A proline, followed in its helix by a glutamate and an aspartate, marks the site we are looking at on the selenium-dependent hydroxylase accessory protein YqeC from Dorea. The binder is a 117-residue nanobody. Nothing here was measured: structures and outcomes alike are computed predictions.

Target sequence: MIISYINGEWKEPGSLCQAIGIFKENFHKTVSVVGGGGKTTVIRRLMDECRNAGIPCAVSTTTHIQKCDAGYFLGKPSVEMFRQIMIKYGVVWMGRETTDGKLASFQEEYLKEISREPGVLLLEADGAKRLPVKTPAEHEPVICEQTDIVLNVYGMSAVGKKLKEGCFRVKETGKILGKTEEDILCPEDIVTLAVSQSAGRKYVTDDMEYQVILNQADTKEQKKMAVELAEEIVKQLSDRHADSMECLGQIRGVHVVSDLIPLKERW

Starting nanobody: EVQLVESGGGLVQPGGSLTLSCAASGFTFSSYWMAWYRQAPGKKRELVAFILTYGVTLYMDSVKGRFTISRDNAKNSVYLQMNSLRAEDTAVYYCAAVEYGRFSKSWGQGTLVTVSS

Predicted structure:
Amino acid sequence: MIISYINGEWKEPGSLCQAIGIFKENFHKTVSVVGGGGKTTVIRRLMDECRNAGIPCAVSTTTHIQKCDAGYFLGKPSVEMFRQIMIKYGVVWMGRETTDGKLASFQEEYLKEISREPGVLLLEADGAKRLPVKTPAEHEPVICEQTDIVLNVYGMSAVGKKLKEGCFRVKETGKILGKTEEDILCPEDIVTLAVSQSAGRKYVTDDMEYQVILNQADTKEQKKMAVELAEEIVKQLSDRHADSMECLGQIRGVHVVSDLIPLKERW
Amino acid sequence: EVQLVESGGGLVQPGGSLTLSCAASGFTFSSYWMAWYRQAPGKKRELVAFILTYGVTLYMDSVKGRFTISRDNAKNSVYLQMNSLRAEDTAVYYCAAVEYGRFSKSWGQGTLVTVSS
């Protein structure tokens, strides 16, 4: 289920790509995915949707991402090999192999070259250790300058839990919220993190779109709560944009997502 | 100016019931998220229950199934129905209004609940 709060209206987009504004006529889009709460699932869903829609899609990282054991894997920073794999498969999953079995970032110049290729470049730009909520540390996230969309993911499963149980980077989270690791993550805390330049909007510039995914809205109660959070996030970002001289990014919307399941492949 | 006035506290025996009320004024009540917090002697203030504008509720595990938060937007009031009270529920209970945009809470003066035989 995907529902989106965009421009003061609830919409039911047919896909996650449609929700965040990825269409066939978009020739160049770089999406940096940050936060917690199932970023890899979001990236895989977007990749599958792009492939099924005939939109060229590359997946990589500015930090670390899981290795992929598919024929569309690229472990070398080669534009020529990238194009060959893209022609054959319609997708490329790429990164520099490390001894730890994960992929690290390629050089910035290579990622810039790939961002000029037709289609979408999806970058995992933050690590979350599988926790639903994350606040960035001093040097996090790593959002490259060619980014068009920052997609920030929060897991609704964290609401009502202690910070230490639901949040990665608990000290940083606590500083922004005025809380300790033993305190409860309340509904308003998701809003505070999502609209903060020290958290959800960190390194977001005015030429980027900022979008929020409220993921893991799996129960009826979580869905209803996520609806209220989404409306409040958009309202606060709109109010801050109108009244602030701060760099806020362009607000597209907040998306409530539950039960992200693998799409049936049509290769 | 936000004003929150709690009432309904008192002395009650274990297993008993009590209803707390919070009358709100000075803001658009239907647009605010509301909560009950409590503070036992020597402890920090802790969340008990939360209610959002559309009636969605959140309860701490320690009170789930025993306490019910509700709101009446026509009366600008929030309530806490407390059933099956235990000695560990003894605390000063505070009504809170969550002001979005400033990320602050407004508090009432508190009402004392004592659970003792």
């Amino acid at each position: 289920m995907i529902i989106s709060y965009i421009n003061g209206e609830w919409k039911e987009p047919g896909s996650l790509c449609q929700a965040i504004g990825i269409f066939k006529e978009n020739f160049h889009k770089t999406v940096s995915v940050v936060g917690g709460g199932g970023k890899t699932t979001v990236i895989r869903r977007l990749m599958d949707e792009c492939r099924n829609a005939g939109i060229p899609c590359a997946v990589s990282t500015t930090t670390h991402i899981q290795k992929c054991d598919a024929g569309y894997f690229l472990g070398k920073p080669s534009v020529e090999m990238f194009r060959q794999i893209m022609i054959k498969y319609g997708v490329v999953w790429m990164g520099r192999e490390t001894t730890d079995g994960k992929l690290a970032s390629f050089q910035e110049e290579y990622l810039k070259e790939i961002s000029r290729e037709p289609g979408v470049l999806l970058l995992e730009a933050d690590g979350a250790k599988r926790l639903p909520v994350k606040t960035p540390a001093e040097h996090e996230p790593v959002i490259c300058e060619q980014t068009d969309i920052v997609l920030n993911v929060y897991g609704m499963s964290a609401v009502g839990k202690k910070l230490k149980e639901g949040c990665f980077r608990v000290k940083e989270t606590g500083k922004i919220l005025g809380k300790t690791e033993e305190d409860i993550l309340c509904p308003e805390d998701i809003v505070t993190l999502a609209v903060s330049q020290s958290a959800g909007r960190k390194y977001v510039t005015d030429d980027m779109e900022y979008q929020v995914i409220l993921n893991q809205a799996d129960t009826k109660e979580q869905k209803k709560m996520a609806v209220e959070l989404a409306e409040e996030i958009v309202k606060q970002l709109s109010d801050r944009h109108a009244d602030s001289m701060e760099c806020l990014g362009q607000i597209r919307g907040v998306h409530v997502v539950s039960d992200l399941i693998p799409l049936k492949e049509r290769w | 100016e936000v004003q929150l006035v709690e009432s309904g506290g008192g002395l009650v025996q274990p297993g008993g019931s009590l209803t707390l009320s919070c009358a709100a004024s000075g803001f658009t009540f239907s647009s605010y998220w509301m909560a009950w917090y409590r503070q036992a002697p020597g402890k920090k203030r802790e969340l008990v229950a939360f209610i959002l504008t559309y009636g969605v509720t959140l309860y701490m595990d320690s009170v789930k199934g025993r306490f019910t938060i509700s709101r009446d937007n026509a009366k600008n009031s929030v309530y806490l129905q407390m059933n099956s009270l235990r000695a560990e529920d003894t605390a000063v209970y505070y009504c809170a209004a969550v002001e979005y945009g400033r990320f602050s809470k407004s508090w009432g003066q508190g009402t004392l609940v004592t659970v003792s035989s």

Numbering runs sequentially along each chain and follows no antibody scheme. Each trial mutates the working design, meaning the best variant so far.

Carrying L52D in CDR2, the nanobody is predicted to bind more weakly than the starting design. A hydrophobic side chain becomes a short acid, which may be unwelcome at a site rich in glutamates. Neither version docks reliably, so I cannot point to a lost contact.

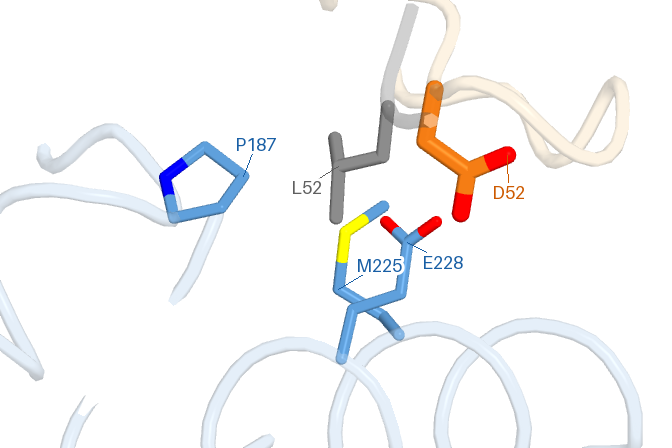
L52D, with the old side chain in gray, the new one in orange, and target residues P187, M225 and E228 in blue. Throughout, dashed lines are the polar contacts of just the one model drawn; the discussion ignores those that don't recur across predictions.

F50L, also in CDR2, weakens predicted binding. Leucine keeps the position hydrophobic but gives up the broad face of the ring. That surface may matter, though the binder's placement is uncertain before and after.

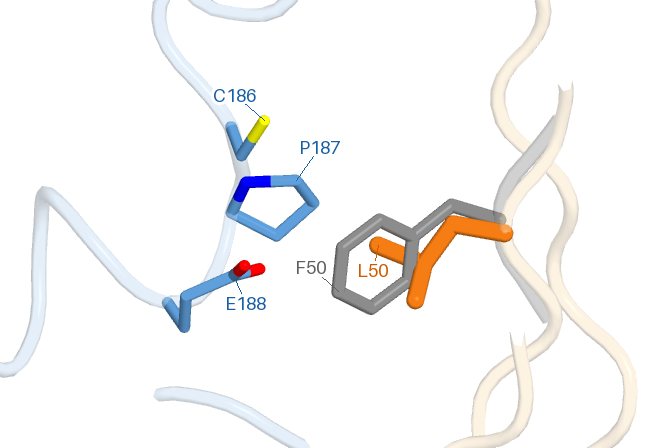
F50L beside target residues C186, P187 and E188.

Next is the binder carrying L52K, which is expected to underperform the working design. Again there is no dependable pose. Since both charges fare worse than leucine, I suspect position 52 prefers a nonpolar side chain.

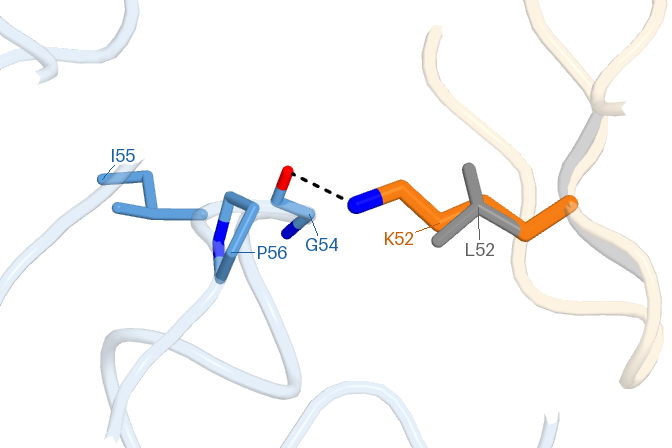
L52K, with the old binder laid onto the new pose, near target residues G54, I55 and P56.

I'd call W33N, in CDR1, a loss for predicted binding. A small amide offers far less surface to bury than an indole, but with both complexes unsettled, that is only a chemical guess.

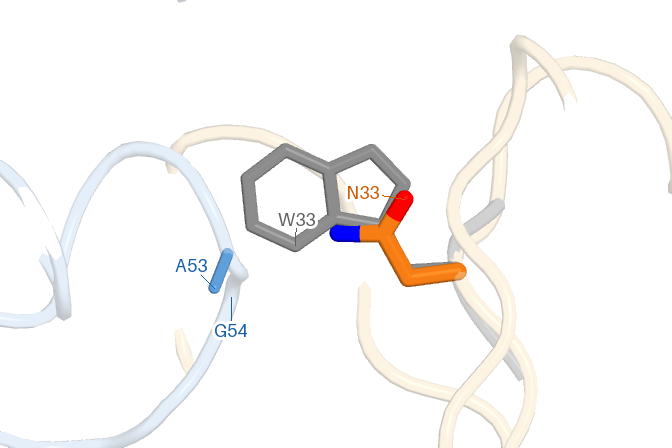
W33N, with the old binder laid onto the new pose, near target residues A53 and G54.

With T57Y in CDR2, the nanobody is modelled as a weaker binder. A large aromatic replaces a small branched side chain, the docking stays ambiguous, and no contact explains the drop.

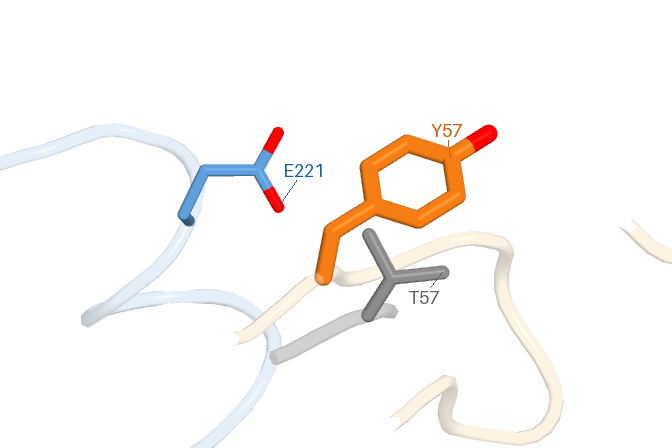
T57Y beside target residue E221.

The neighbouring mutation L58H lowers predicted affinity. Histidine is more polar than leucine and may be a poor substitute for it, although neither is placed well enough to tell. The starting sequence remains the working design.

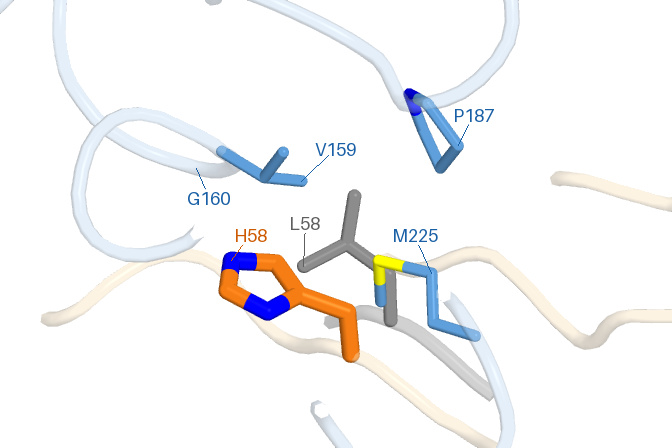
L58H with target residues V159, G160, P187 and M225.

Now take the binder carrying T53K in CDR2, which is predicted to outperform the working design by a wide margin. A definite pose appears, with a backbone hydrogen bond from binder K53 to target E228. That bond does not require lysine, so it hardly explains the gain by itself. My inference is that a positive charge suits the acidic helix bearing target E228, E231 and E232. T53K is carried forward.

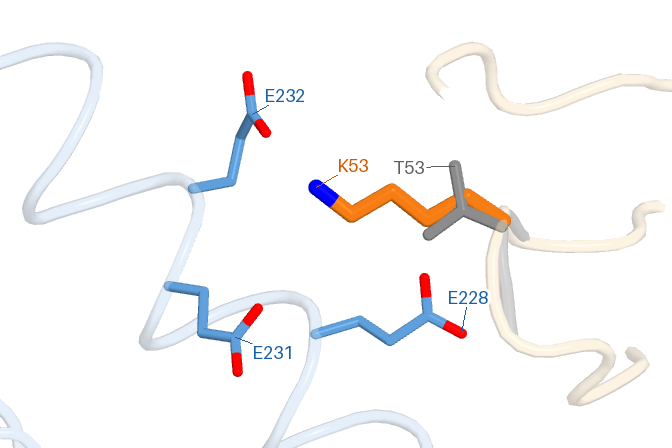
T53K with target residues E228, E231 and E232.

I'd count W33Y with K53S as a heavy loss for predicted binding. In the working design, binder W33 lies against target P187, E188, E228, L229 and E232 and hydrogen bonds to E228, which the K53 backbone also holds. With the ring smaller and the charge gone, the binder no longer settles into a reliable position. This trial alone cannot divide the blame, and neither mutation is kept.

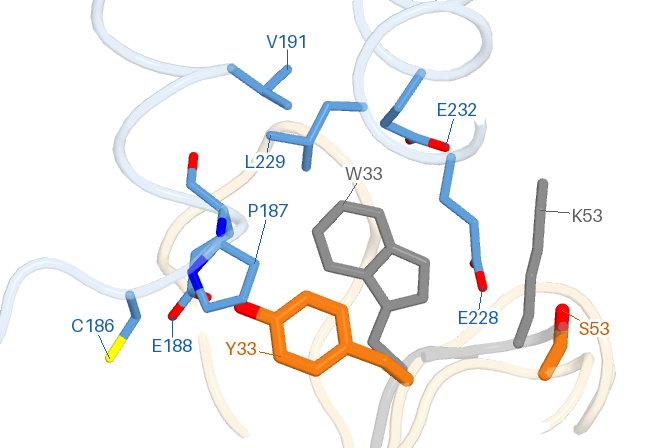
W33Y and K53S, laid onto the earlier design's pose, with target residues including P187, E188, E228, L229 and E232.

Carrying Y54R in CDR2 and Y100L in CDR3, the nanobody is predicted to bind far more strongly. Binder R54 keeps the tyrosine's backbone hydrogen bond and packing with target E228, and turns a hydrogen bond to E231 into a salt bridge. Binder Y100 rested on target E232 and K235 and hydrogen bonded to D239; L100 stays on E232 and makes a backbone hydrogen bond to Q236. Elsewhere, binder M60 reaches target G160, while binder F103 leaves E232. The salt bridge is an attractive explanation, but the mutations arrive together, and both join the working design.

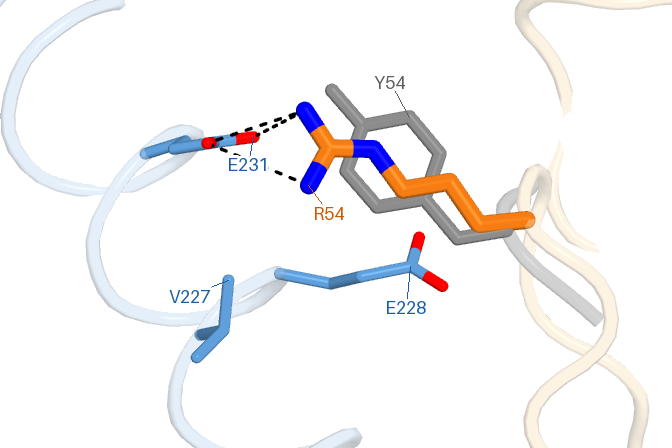
Y54R with target residues V227, E228 and E231.

Back in CDR2, L52Y sharply weakens predicted binding. Binder L52 fits among target P187, M225 and E228, whereas the tyrosine variant has no trustworthy pose. The space probably suits a medium aliphatic side chain, which would also account for the earlier results with aspartate and lysine.

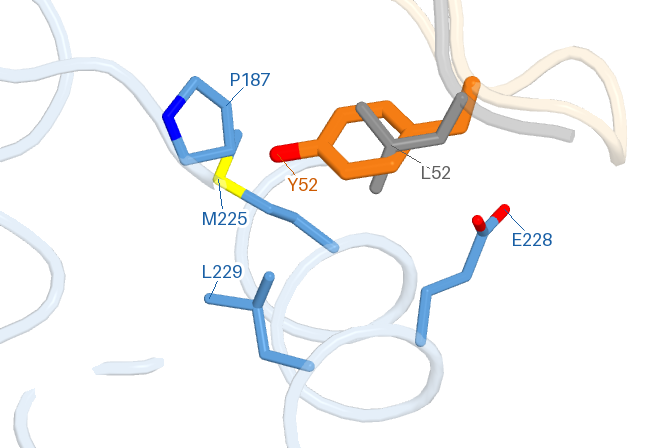
L52Y among target residues P187, M225, E228 and L229.

The binder carrying E99P in CDR3 roughly matches the working design in predicted binding. Neither side chain has a lasting contact with the target. The variant loses the packing of binder M60 on target G160 and of binder F103 on target V191, along with the L100 backbone bond to target Q236, at little apparent cost. E99 stays.

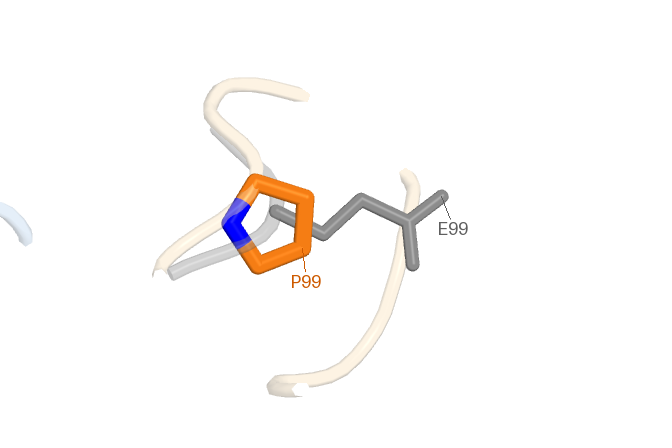
E99P, with no target residue close enough to be drawn.

I'd call W33Y on its own about neutral for predicted binding. Tyrosine keeps target E188 and L229 but loses the tryptophan's contacts with P187, E228 and E232, and binder M60 leaves target G160. Perhaps in compensation, binder L47 meets target I184 and binder K53 forms a salt bridge with target E232. This points toward K53S as the trouble in the earlier pair, although the background has since changed. The working design keeps W33.

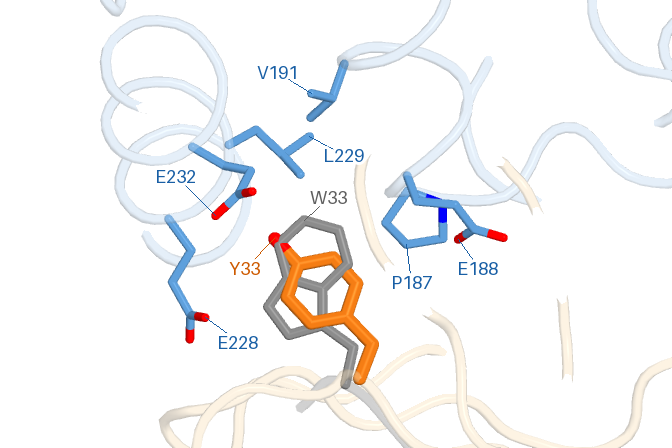
W33Y with target residues P187, E188, V191, E228, L229 and E232.

With R54Q and L100V, the nanobody is expected to bind more weakly. Glutamine preserves the contacts with target E228 but offers E231 a hydrogen bond in place of the salt bridge. Valine touches target V191 and E232 and lacks the backbone bond to Q236. Binder K53 gains a salt bridge to target E232, while binder W33 stops packing against E228. The lost charge at 54 is a plausible cause, though it is not isolated here.

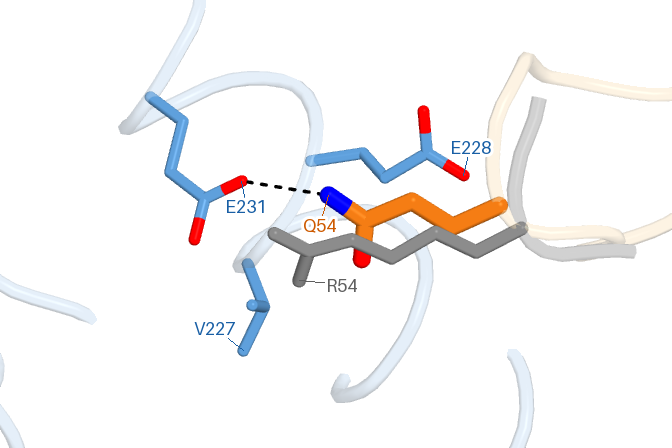
R54Q with target residues V227, E228 and E231.

The pair L58M and L100Y reduces computed affinity. Binder L58 sits on target G160 and P187, and methionine extends that to V159 and M225. Tyrosine at 100 keeps target E232 and regains K235 but gives up the Q236 backbone bond, and binder W33 again loses its packing on E228. Touching more residues evidently need not help, and either mutation could be responsible.

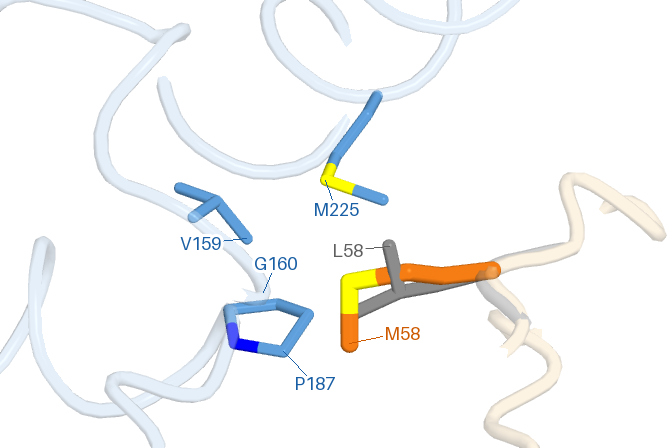
L58M with target residues V159, G160, P187 and M225.

Here is the binder carrying L58D, which is predicted to fall far short of the working design. Aspartate abandons the leucine's seat on target G160 and P187 and only grazes V159. Binder F50 shifts from target C186 and E188 toward M225, binder M60 loses G160, and binder L100 picks up E188. A carboxylate is probably costly to bury on this nonpolar patch, and the disturbance seems to spread.

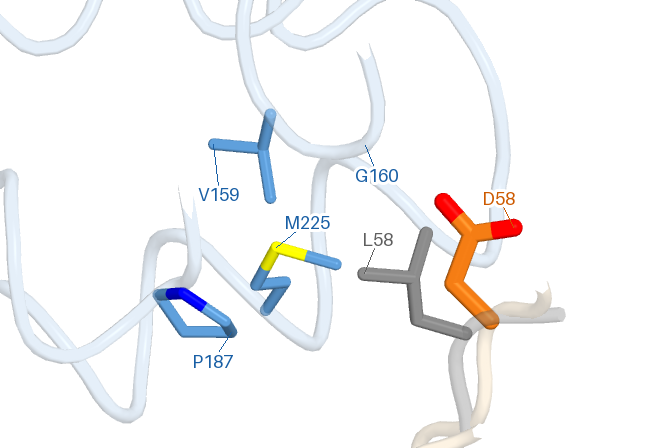
L58D with target residues V159, G160, P187 and M225.

I'd call F103N, in CDR3, a win for predicted binding. The phenylalanine lay across target E188, V191, T192 and Q236; asparagine instead hydrogen bonds to the backbone of target L177. A small amide may suit this partly polar surface better than a ring does, even though binder L100 loses its backbone bond to Q236. F103N enters the working design.

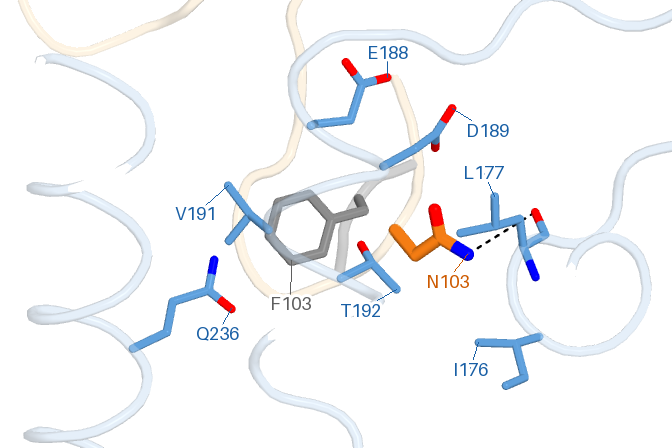
F103N with target residues including L177, E188, V191, T192 and Q236.

Carrying L58N and E99R, the nanobody is predicted to be a much weaker binder. Asparagine only brushes target G160 and M225, where leucine rested on G160 and P187. Binder F50 again leaves target C186 and E188, now for V159 and M225, and binder L47 meets target I184. Position 99 has no stable target contact either way. The resemblance to L58D makes me suspect L58N, but E99R cannot be cleared, and neither is kept.

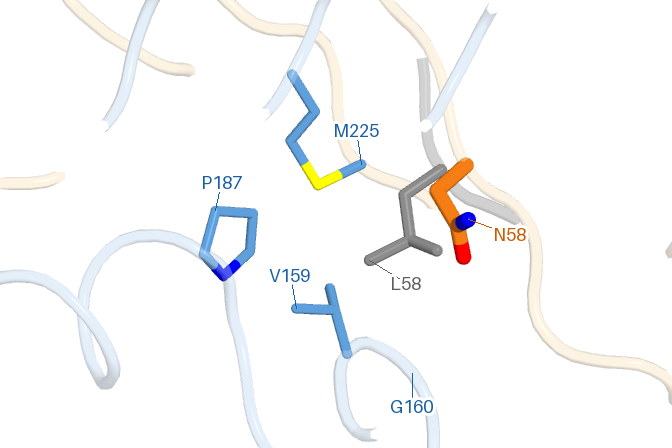
L58N with target residues V159, G160, P187 and M225.

The best design overall carries T53K, Y54R, Y100L and F103N. It has a confidently modelled interface and is predicted to bind far better than the start.

Final sequence: EVQLVESGGGLVQPGGSLTLSCAASGFTFSSYWMAWYRQAPGKKRELVAFILKRGVTLYMDSVKGRFTISRDNAKNSVYLQMNSLRAEDTAVYYCAAVELGRNSKSWGQGTLVTVSS

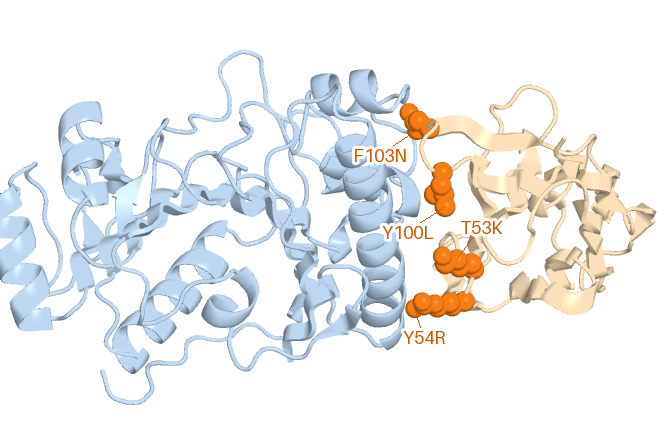
The whole final complex, with the target in pale blue, the binder in pale orange, and side chains that differ from the start as orange spheres.

Against this target, the predictions favor a hydrophobic cluster around its P187, supplied by binder W33, F50, L52 and L58, with V56 alongside on target E221, K224 and M225. Aromatics are preferred at binder positions 33 and 50, with tyrosine tolerated at 33, and leucine does best of the residues tried at 52 and 58.

Around that cluster they favor positive charge facing the target's acids. Binder K53 and R54 hold target E228 through backbone hydrogen bonds, and R54 pairs with E231. Binder K44 and K105, never varied, form salt bridges with target D183 and E188 respectively. In CDR3, the preference is for a small amide at 103 that reaches the target's L177 backbone and, less certainly, leucine at 100 against target E232. The changes to avoid are charge or a bulky ring at 52, polar side chains at 58, loss of the ring at 33 or 50, tyrosine at 57, and probably removal of the positive charges at 53 and 54.